# Replacements in a nanobody against a PTS EIIA type-1 domain-containing protein

The target is a PTS EIIA type-1 domain-containing protein from Lactobacillaceae.

Target sequence: MTVIKKRVQIELPANSIYHVITNDRQMKIIIKCDDSSIYAPVAGRVIGYSKQNRTIDIITENSEVSLRMQLPAGVTEQITFYINLGERVTRGLKLADLKALSGDLSITTVNLDEHYHYEICKR

Starting nanobody, numbered sequentially along the chain: QLQLVESGGGLVQAGGSLRLSCTASGSIQWMGWFRQGPGKEREFVAVIFWRGGGTYYVDSVKGRFTISRDNAKNTLYLQMNSLKSEDTAVYYCAAESVRNPDKFYWGKGTRVTVSS

The two are predicted to dock like this:
Amino acid sequence: MTVIKKRVQIELPANSIYHVITNDRQMKIIIKCDDSSIYAPVAGRVIGYSKQNRTIDIITENSEVSLRMQLPAGVTEQITFYINLGERVTRGLKLADLKALSGDLSITTVNLDEHYHYEICKR
Amino acid sequence: QLQLVESGGGLVQAGGSLRLSCTASGSIQWMGWFRQGPGKEREFVAVIFWRGGGTYYVDSVKGRFTISRDNAKNTLYLQMNSLKSEDTAVYYCAAESVRNPDKFYWGKGTRVTVSS
Repeated sequence: MTVIKKRVQIELPANSIYHVITNDRQMKIIIKCDDSSIYAPVAGRVIGYSKQNRTIDIITENSEVSLRMQLPAGVTEQITFYINLGERVTRGLKLADLKALSGDLSITTVNLDEHYHYEICKR
Repeated sequence: QLQLVESGGGLVQAGGSLRLSCTASGSIQWMGWFRQGPGKEREFVAVIFWRGGGTYYVDSVKGRFTISRDNAKNTLYLQMNSLKSEDTAVYYCAAESVRNPDKFYWGKGTRVTVSS
């Protein structure tokens, strides 16, 4: 019997190198990229962002997945956000600019439905 | 138009517990709790999907806070245990409506003060 899995498409920058760490309940994608602009990896709704924590949180509408973007560590310059809480975003929409790029971007997904499947693609 | 009404805030000593409630007036895709502490930006606390029941928490509250729902009463709850002074904030209920997906709705907030 074949179980149809829900699909969540995650879009990464074209010039990125990435690797994936998976456990039973989470997937984490570590992304190395030179681009100082941060773009939405999924379509969904912004439920949080913080300069202090360097994070953006997005809920996908159709797959019940929460996604946290951890922006690069070591940033000593101001992050500029172009988003508001509750805003809908499409894949590829610019979310933020970093004045000084350092470290890796990471994406962590949290999904309580074990029947989901992630598709990772590059822009 | 979706309306959200919070209750349950108050003053409590560190280590204590409170339970927040939020009643919604319409059809819900998901609901969640946000909070804004003194001099801080509003931050995400927890979310629950209305169908399926998936939950997600900010790391600082995992193991201490439990989000839940009662679909029959159209009510969201937040059980807050082992409260710390850094949990002091105005707590806001928030929701995405099924009928008006372009709008993100906020309650007026309920104050929680944790004394040391």

Every structure and binding effect described here is a computed prediction, not a measurement.

## R51→Y

The first variant puts tyrosine in place of arginine in the binder's CDR2 loop. The starting design has no reliable placement on the target, so we cannot say what R51 touches. Set against that design, the variant is predicted to be a weaker binder. Its placement is also uncertain, leaving no contacts to explain the result. The start remains the working design.

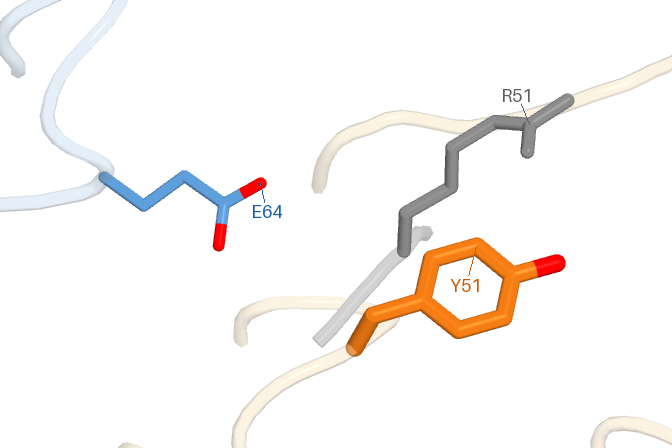
R51→Y near target E64, with the old side chain in gray, the new one in orange and the target in blue. Each close-up shows one of several predicted models, with close polar atoms joined by dashes; the text goes by what most predictions agree on, which may be fewer bonds.

## G52→P

Next door in CDR2, proline replaces G52, whose partners are likewise unknown. The computed verdict is that this destabilizes binding. The complex is still poorly defined. Proline restricts the backbone and removes an amide hydrogen, either of which might trouble this loop, but that is an inference from chemistry alone. G52 stays.

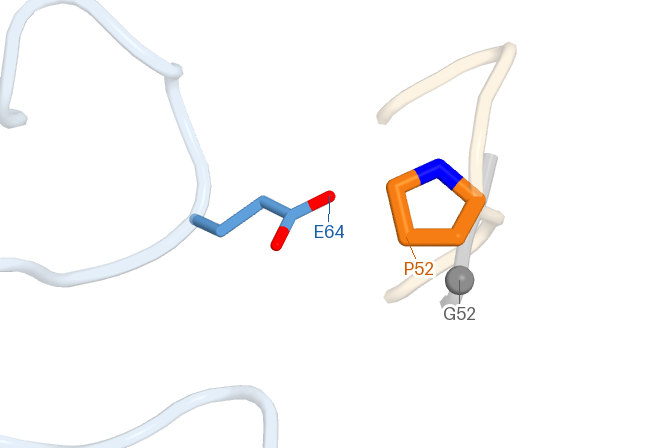
G52→P, shown with target E64.

## T55→V

At the end of CDR2, T55→V exchanges a hydroxyl for a methyl group on a residue with no assignable contacts. For binding to the target, the prediction is unfavorable. The variant has no dependable binding mode either, so the cause is unresolved, and threonine is kept.

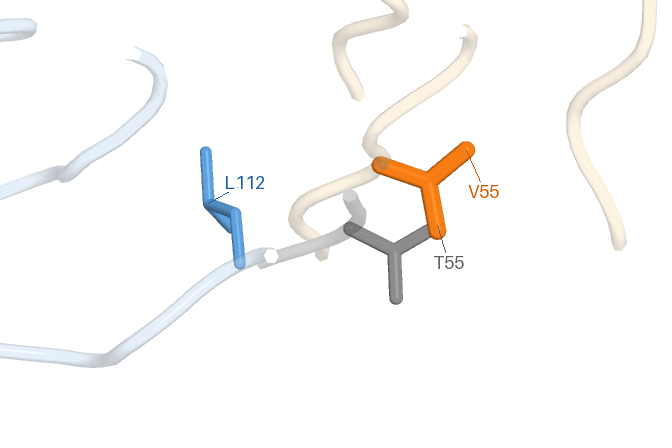
T55→V, shown with target L112.

## E96→K

This replacement reverses a charge near the start of CDR3, where the surroundings of E96 in the complex are undefined. If it is made, binding is expected to be poorer. Lysine cannot be placed against the target with any certainty, so a preference for negative charge is only a guess at this stage. The working design is unchanged.

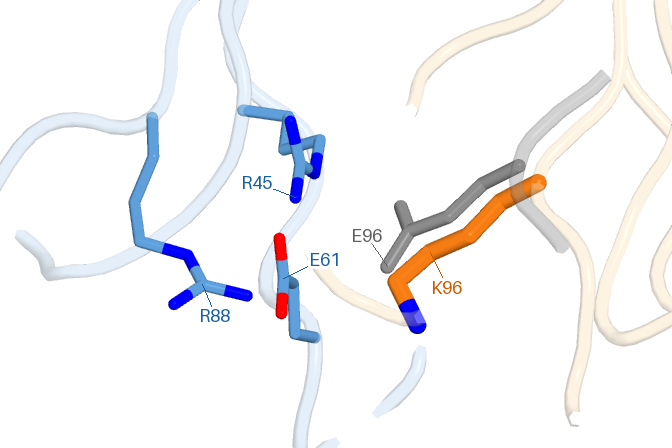
E96→K, shown with target R45, E61 and R88.

## F104→I

Toward the other end of CDR3, branched, aliphatic isoleucine replaces aromatic F104, which has no established partners in the starting design. Compared with the working design, this variant is predicted to bind more weakly. Its orientation on the target remains unsettled, though the result hints that hydrophobicity alone is not enough here. F104 is retained.

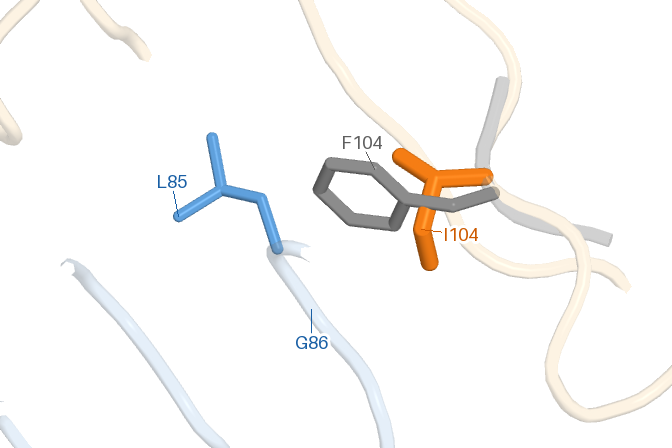
F104→I with target L85 and G86, the old binder superimposed on the variant's pose.

## Q29→R

In CDR1, neutral Q29, also without assignable contacts, becomes a longer, positively charged arginine. The computed verdict is that this greatly stabilizes binding.

The nanobody now takes up a well-defined position, with R29 hydrogen bonding to the backbone of target T60, E61 and S63, where a strand runs into a loop. Arginine's guanidinium group can donate hydrogen bonds in several directions, which suits a cluster of backbone carbonyls. It probably supplies an anchor that the shorter glutamine cannot. This variant becomes the working design.

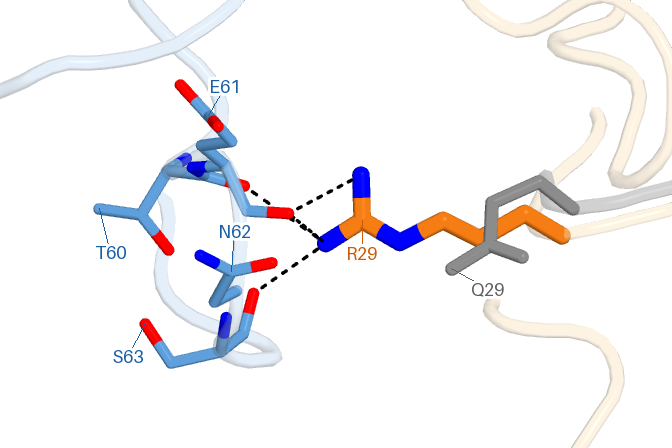
Q29→R, shown with target T60, E61, N62 and S63.

## F104→N

In the new working design, binder F104 lies against target R45 and G86. The replacement exchanges its ring for the small polar amide of asparagine. The predicted effect on binding is strongly unfavorable.

The variant loses its defined placement altogether. A phenyl ring can cover both an arginine side chain and the backbone exposed at a glycine, and asparagine is probably too small and polar to provide that broad surface. F104 stays.

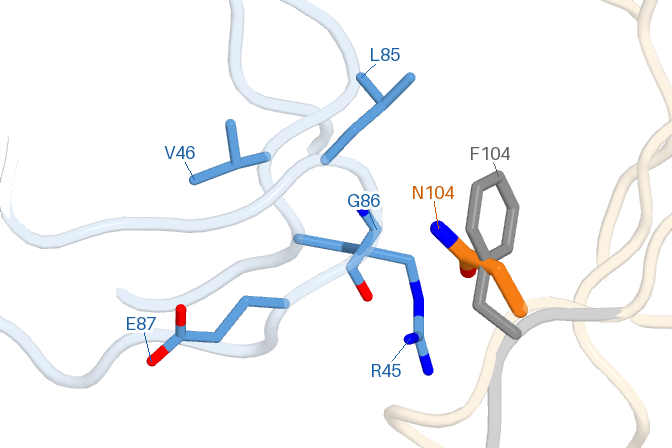
F104→N with target R45, V46, L85, G86 and E87, the variant superimposed on the working design's pose.

## G52→Y

Binder G52 only grazes target E64, and tyrosine adds a large aromatic side chain at this point in CDR2. With this replacement, binding is expected to be better.

Y52 rests against target E64, H115 and Y116, and its backbone hydrogen bonds to E64. Its neighbors gain contacts too: binder F49 meets target V65, and the backbone of binder R51 bonds to target E64. The likely explanation is that the ring covers surface glycine could not reach and helps seat the whole loop. Y52 joins R29 in the working design.

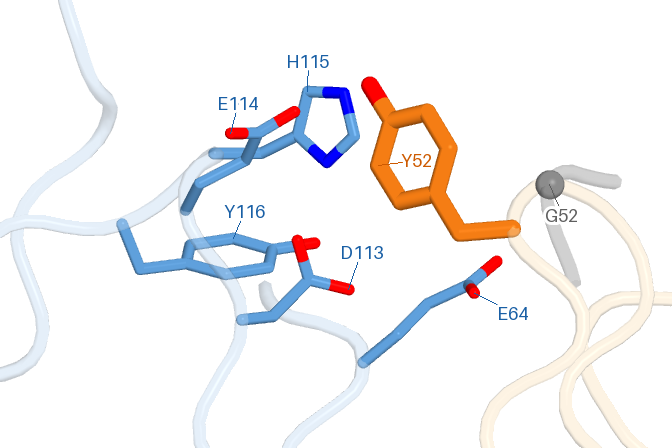
G52→Y, shown with target E64, D113, E114, H115 and Y116.

## F104→I alongside R29 and Y52

Isoleucine again replaces binder F104, this time in a design where the ring is seen to contact target R45 and G86. Set against the working design, the variant is predicted to be a far weaker binder.

As with asparagine, no trustworthy arrangement of the complex remains. Since both a polar and a hydrophobic substitute fare badly, the size and flat face of phenylalanine are probably what matter. Even with R29 and Y52 present, the design does not tolerate the change, and F104 is kept.

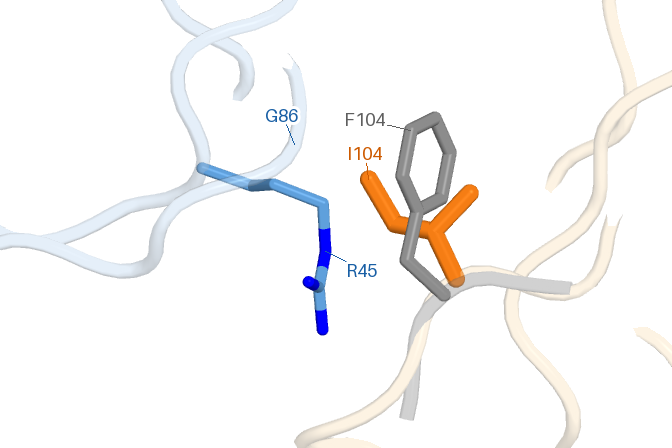
F104→I with target R45 and G86, the variant overlaid on the working design's pose.

## R51→S

Binder R51 hydrogen bonds to target E64 through its backbone, and serine shortens the side chain and removes its charge. The change is computed to destabilize binding.

S51 makes only glancing contact with E64. Binder Y52 also loses the bond from its own backbone to that residue, bonding to the target's E64 backbone instead. Arginine may help hold the loop's shape, or offer general attraction to the acidic E64. Either would also fit the earlier result with tyrosine at this position. R51 remains.

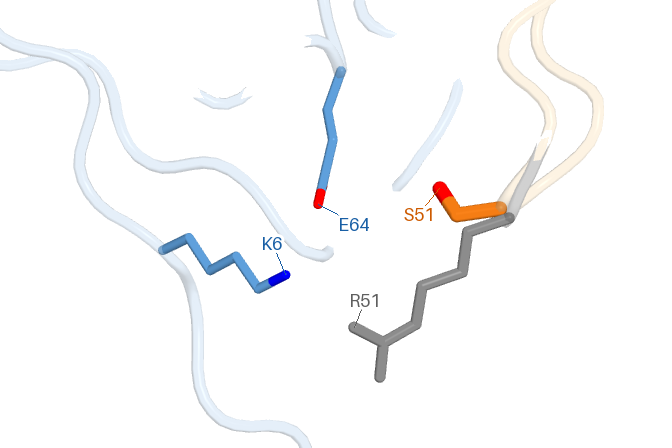
R51→S, shown with target K6 and E64.

## E96→S

In CDR3, binder E96 forms a salt bridge with target R45. Serine keeps the position polar but is shorter and uncharged. For binding, the prediction is strongly unfavorable.

The nanobody can no longer be positioned reliably, so serine's contacts are unknown. Together with the earlier lysine variant, this suggests that the position needs a negative charge within reach of R45. Binder E96 and F104 seem to hold the same target arginine in complementary ways, by charge and by packing. E96 is retained.

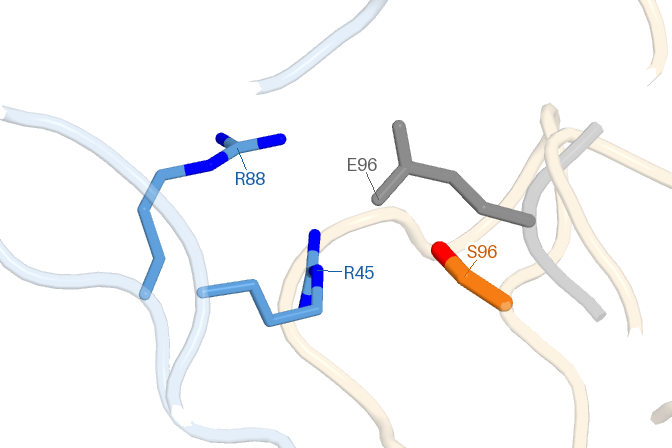
E96→S, shown with target R45 and R88.

## F49→I

Near the start of CDR2, binder F49 sits against target I59, E64 and V65. If isoleucine takes its place, binding is expected to be much poorer.

I49 still touches I59 and E64, but contacts target S63 in place of V65. Along the loop, the backbones of binder R51 and Y52 lose their hydrogen bonds to target E64, and Y52 comes away from target H115. The phenyl ring therefore appears to set the position of CDR2 as well as providing its own packing. The working design keeps F49.

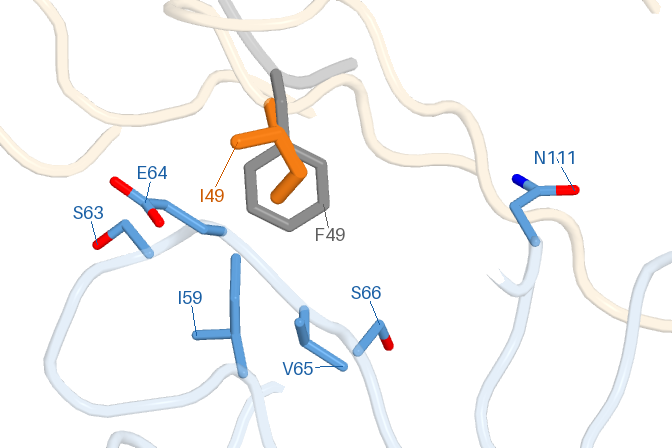
F49→I, shown with target I59, S63, E64, V65, S66 and N111.

## W30→R

Binder W30, beside R29 in CDR1, covers the target's strand residues I47 and I59. The variant with arginine here is predicted to bind far more weakly than the working design.

R30 keeps contact with I59 and hydrogen bonds to the backbone of target T60, but it leaves I47 and brings a positive charge close to target R45. Binder E96 gains packing against R45, while binder F49 loses target V65 and the backbone bonds from R51 and Y52 to target E64 disappear. Charge repulsion and poorer cover of the hydrophobic patch probably outweigh the new contacts. The replacement is not carried forward.

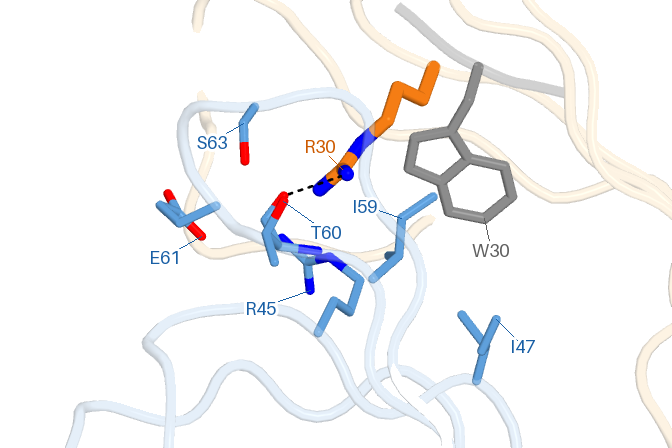
W30→R, shown with target R45, I47, I59, T60, E61 and S63.

## D102→N

Binder D102 in CDR3 makes a hydrogen bond from its backbone to target R45. Asparagine has nearly the same shape without the charge. The computed verdict is that it destabilizes binding.

N102 loses that bond and only brushes target R45 and R88. A negative charge plausibly draws this part of the loop toward those arginines, which would explain how a side-chain change can cost a backbone contact. D102 stays.

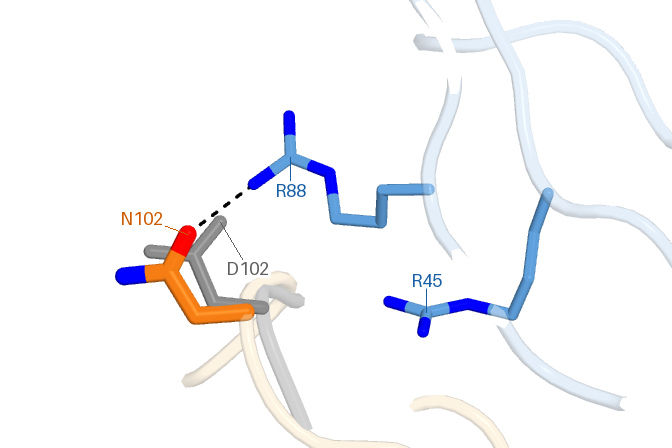
D102→N, shown with target R45 and R88.

## Y52→H

Binder Y52 contacts target E64, H115 and Y116, with its backbone bonded to E64. Histidine offers a smaller, more polar ring. Its predicted effect on binding is unfavorable.

H52 hydrogen bonds to the backbone of target E64 and lies against E64 and L112, giving up H115 and Y116. Binder R51 loses its backbone bond to E64. Elsewhere, binder R29 gains a bond to the backbone of target N62, and both R29 and F49 pick up packing against target S63. These additions apparently do not make up for tyrosine's reach and the loop position it supports. Y52 is kept.

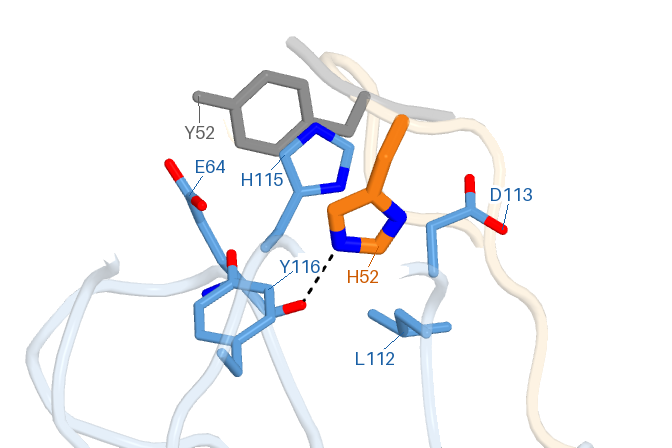
Y52→H, shown with target E64, L112, D113, H115 and Y116.

## W30→F

Here binder W30, lying over target I47 and I59, becomes phenylalanine, which is smaller but still aromatic and uncharged. With this replacement, binding is expected to be better.

F30 keeps both isoleucine contacts, and the binder's framework residue V47 now reaches target I47. The smaller ring may let the nanobody settle closer while still covering the patch, without the charge that arginine brought near target R45. F30 is carried forward.

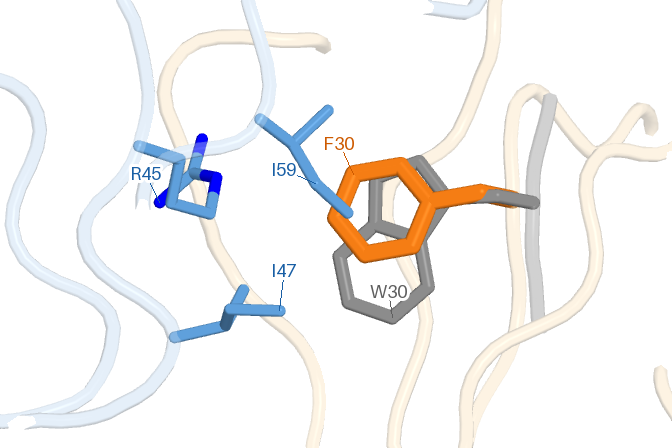
W30→F, shown with target R45, I47 and I59.

## Q29→R/W30→F/G52→Y

The best design of the series carries Q29→R/W30→F/G52→Y. It is predicted to bind far better than the start, and its modelled interface is well defined.

Final sequence: QLQLVESGGGLVQAGGSLRLSCTASGSIRFMGWFRQGPGKEREFVAVIFWRYGGTYYVDSVKGRFTISRDNAKNTLYLQMNSLKSEDTAVYYCAAESVRNPDKFYWGKGTRVTVSS

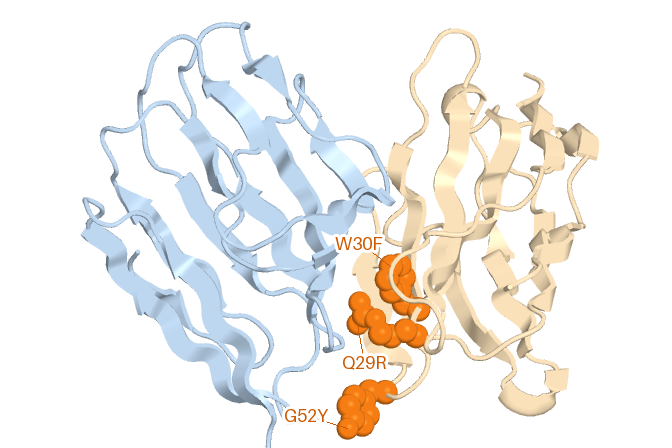
The whole final complex, with the target in pale blue, the binder in pale orange and the side chains from Q29→R/W30→F/G52→Y as orange spheres.

## What this target wants from a binder

In CDR1, the predictions favor arginine at binder position 29, the source of the one large gain, which in the final model bonds to the backbone of target T60 and S63. At position 30 they favor an uncharged aromatic over target I47 and I59, with phenylalanine ahead of tryptophan.

In CDR2, they favor F49 against target I59, E64 and V65, followed by R51 and Y52, whose backbones bond to E64. The tyrosine ring also reaches target H115.

In CDR3, they favor acidic residues and a flat ring facing the target's arginines. Binder E96 pairs with target R45, binder D102 forms a salt bridge with target R88 in the final model, and binder F104 covers target R45 and G86.

Other contacts complete the modelled interface, though no variant tests them. Binder F34, R42, F44, V47 and W106 together cover target I47, I59 and L85. Binder Y56 hydrogen bonds to target D57 and R68, binder D59 pairs with R68, and the backbone of binder P101 bonds to target R45.

The predictions argue most strongly against losing the rings at binder positions 49 and 104, removing the acid at 96, or placing a positive charge at 30. They also disfavor neutralizing D102, tyrosine or serine at 51, histidine at 52 and, in the poorly placed starting design, proline at 52 or valine at 55.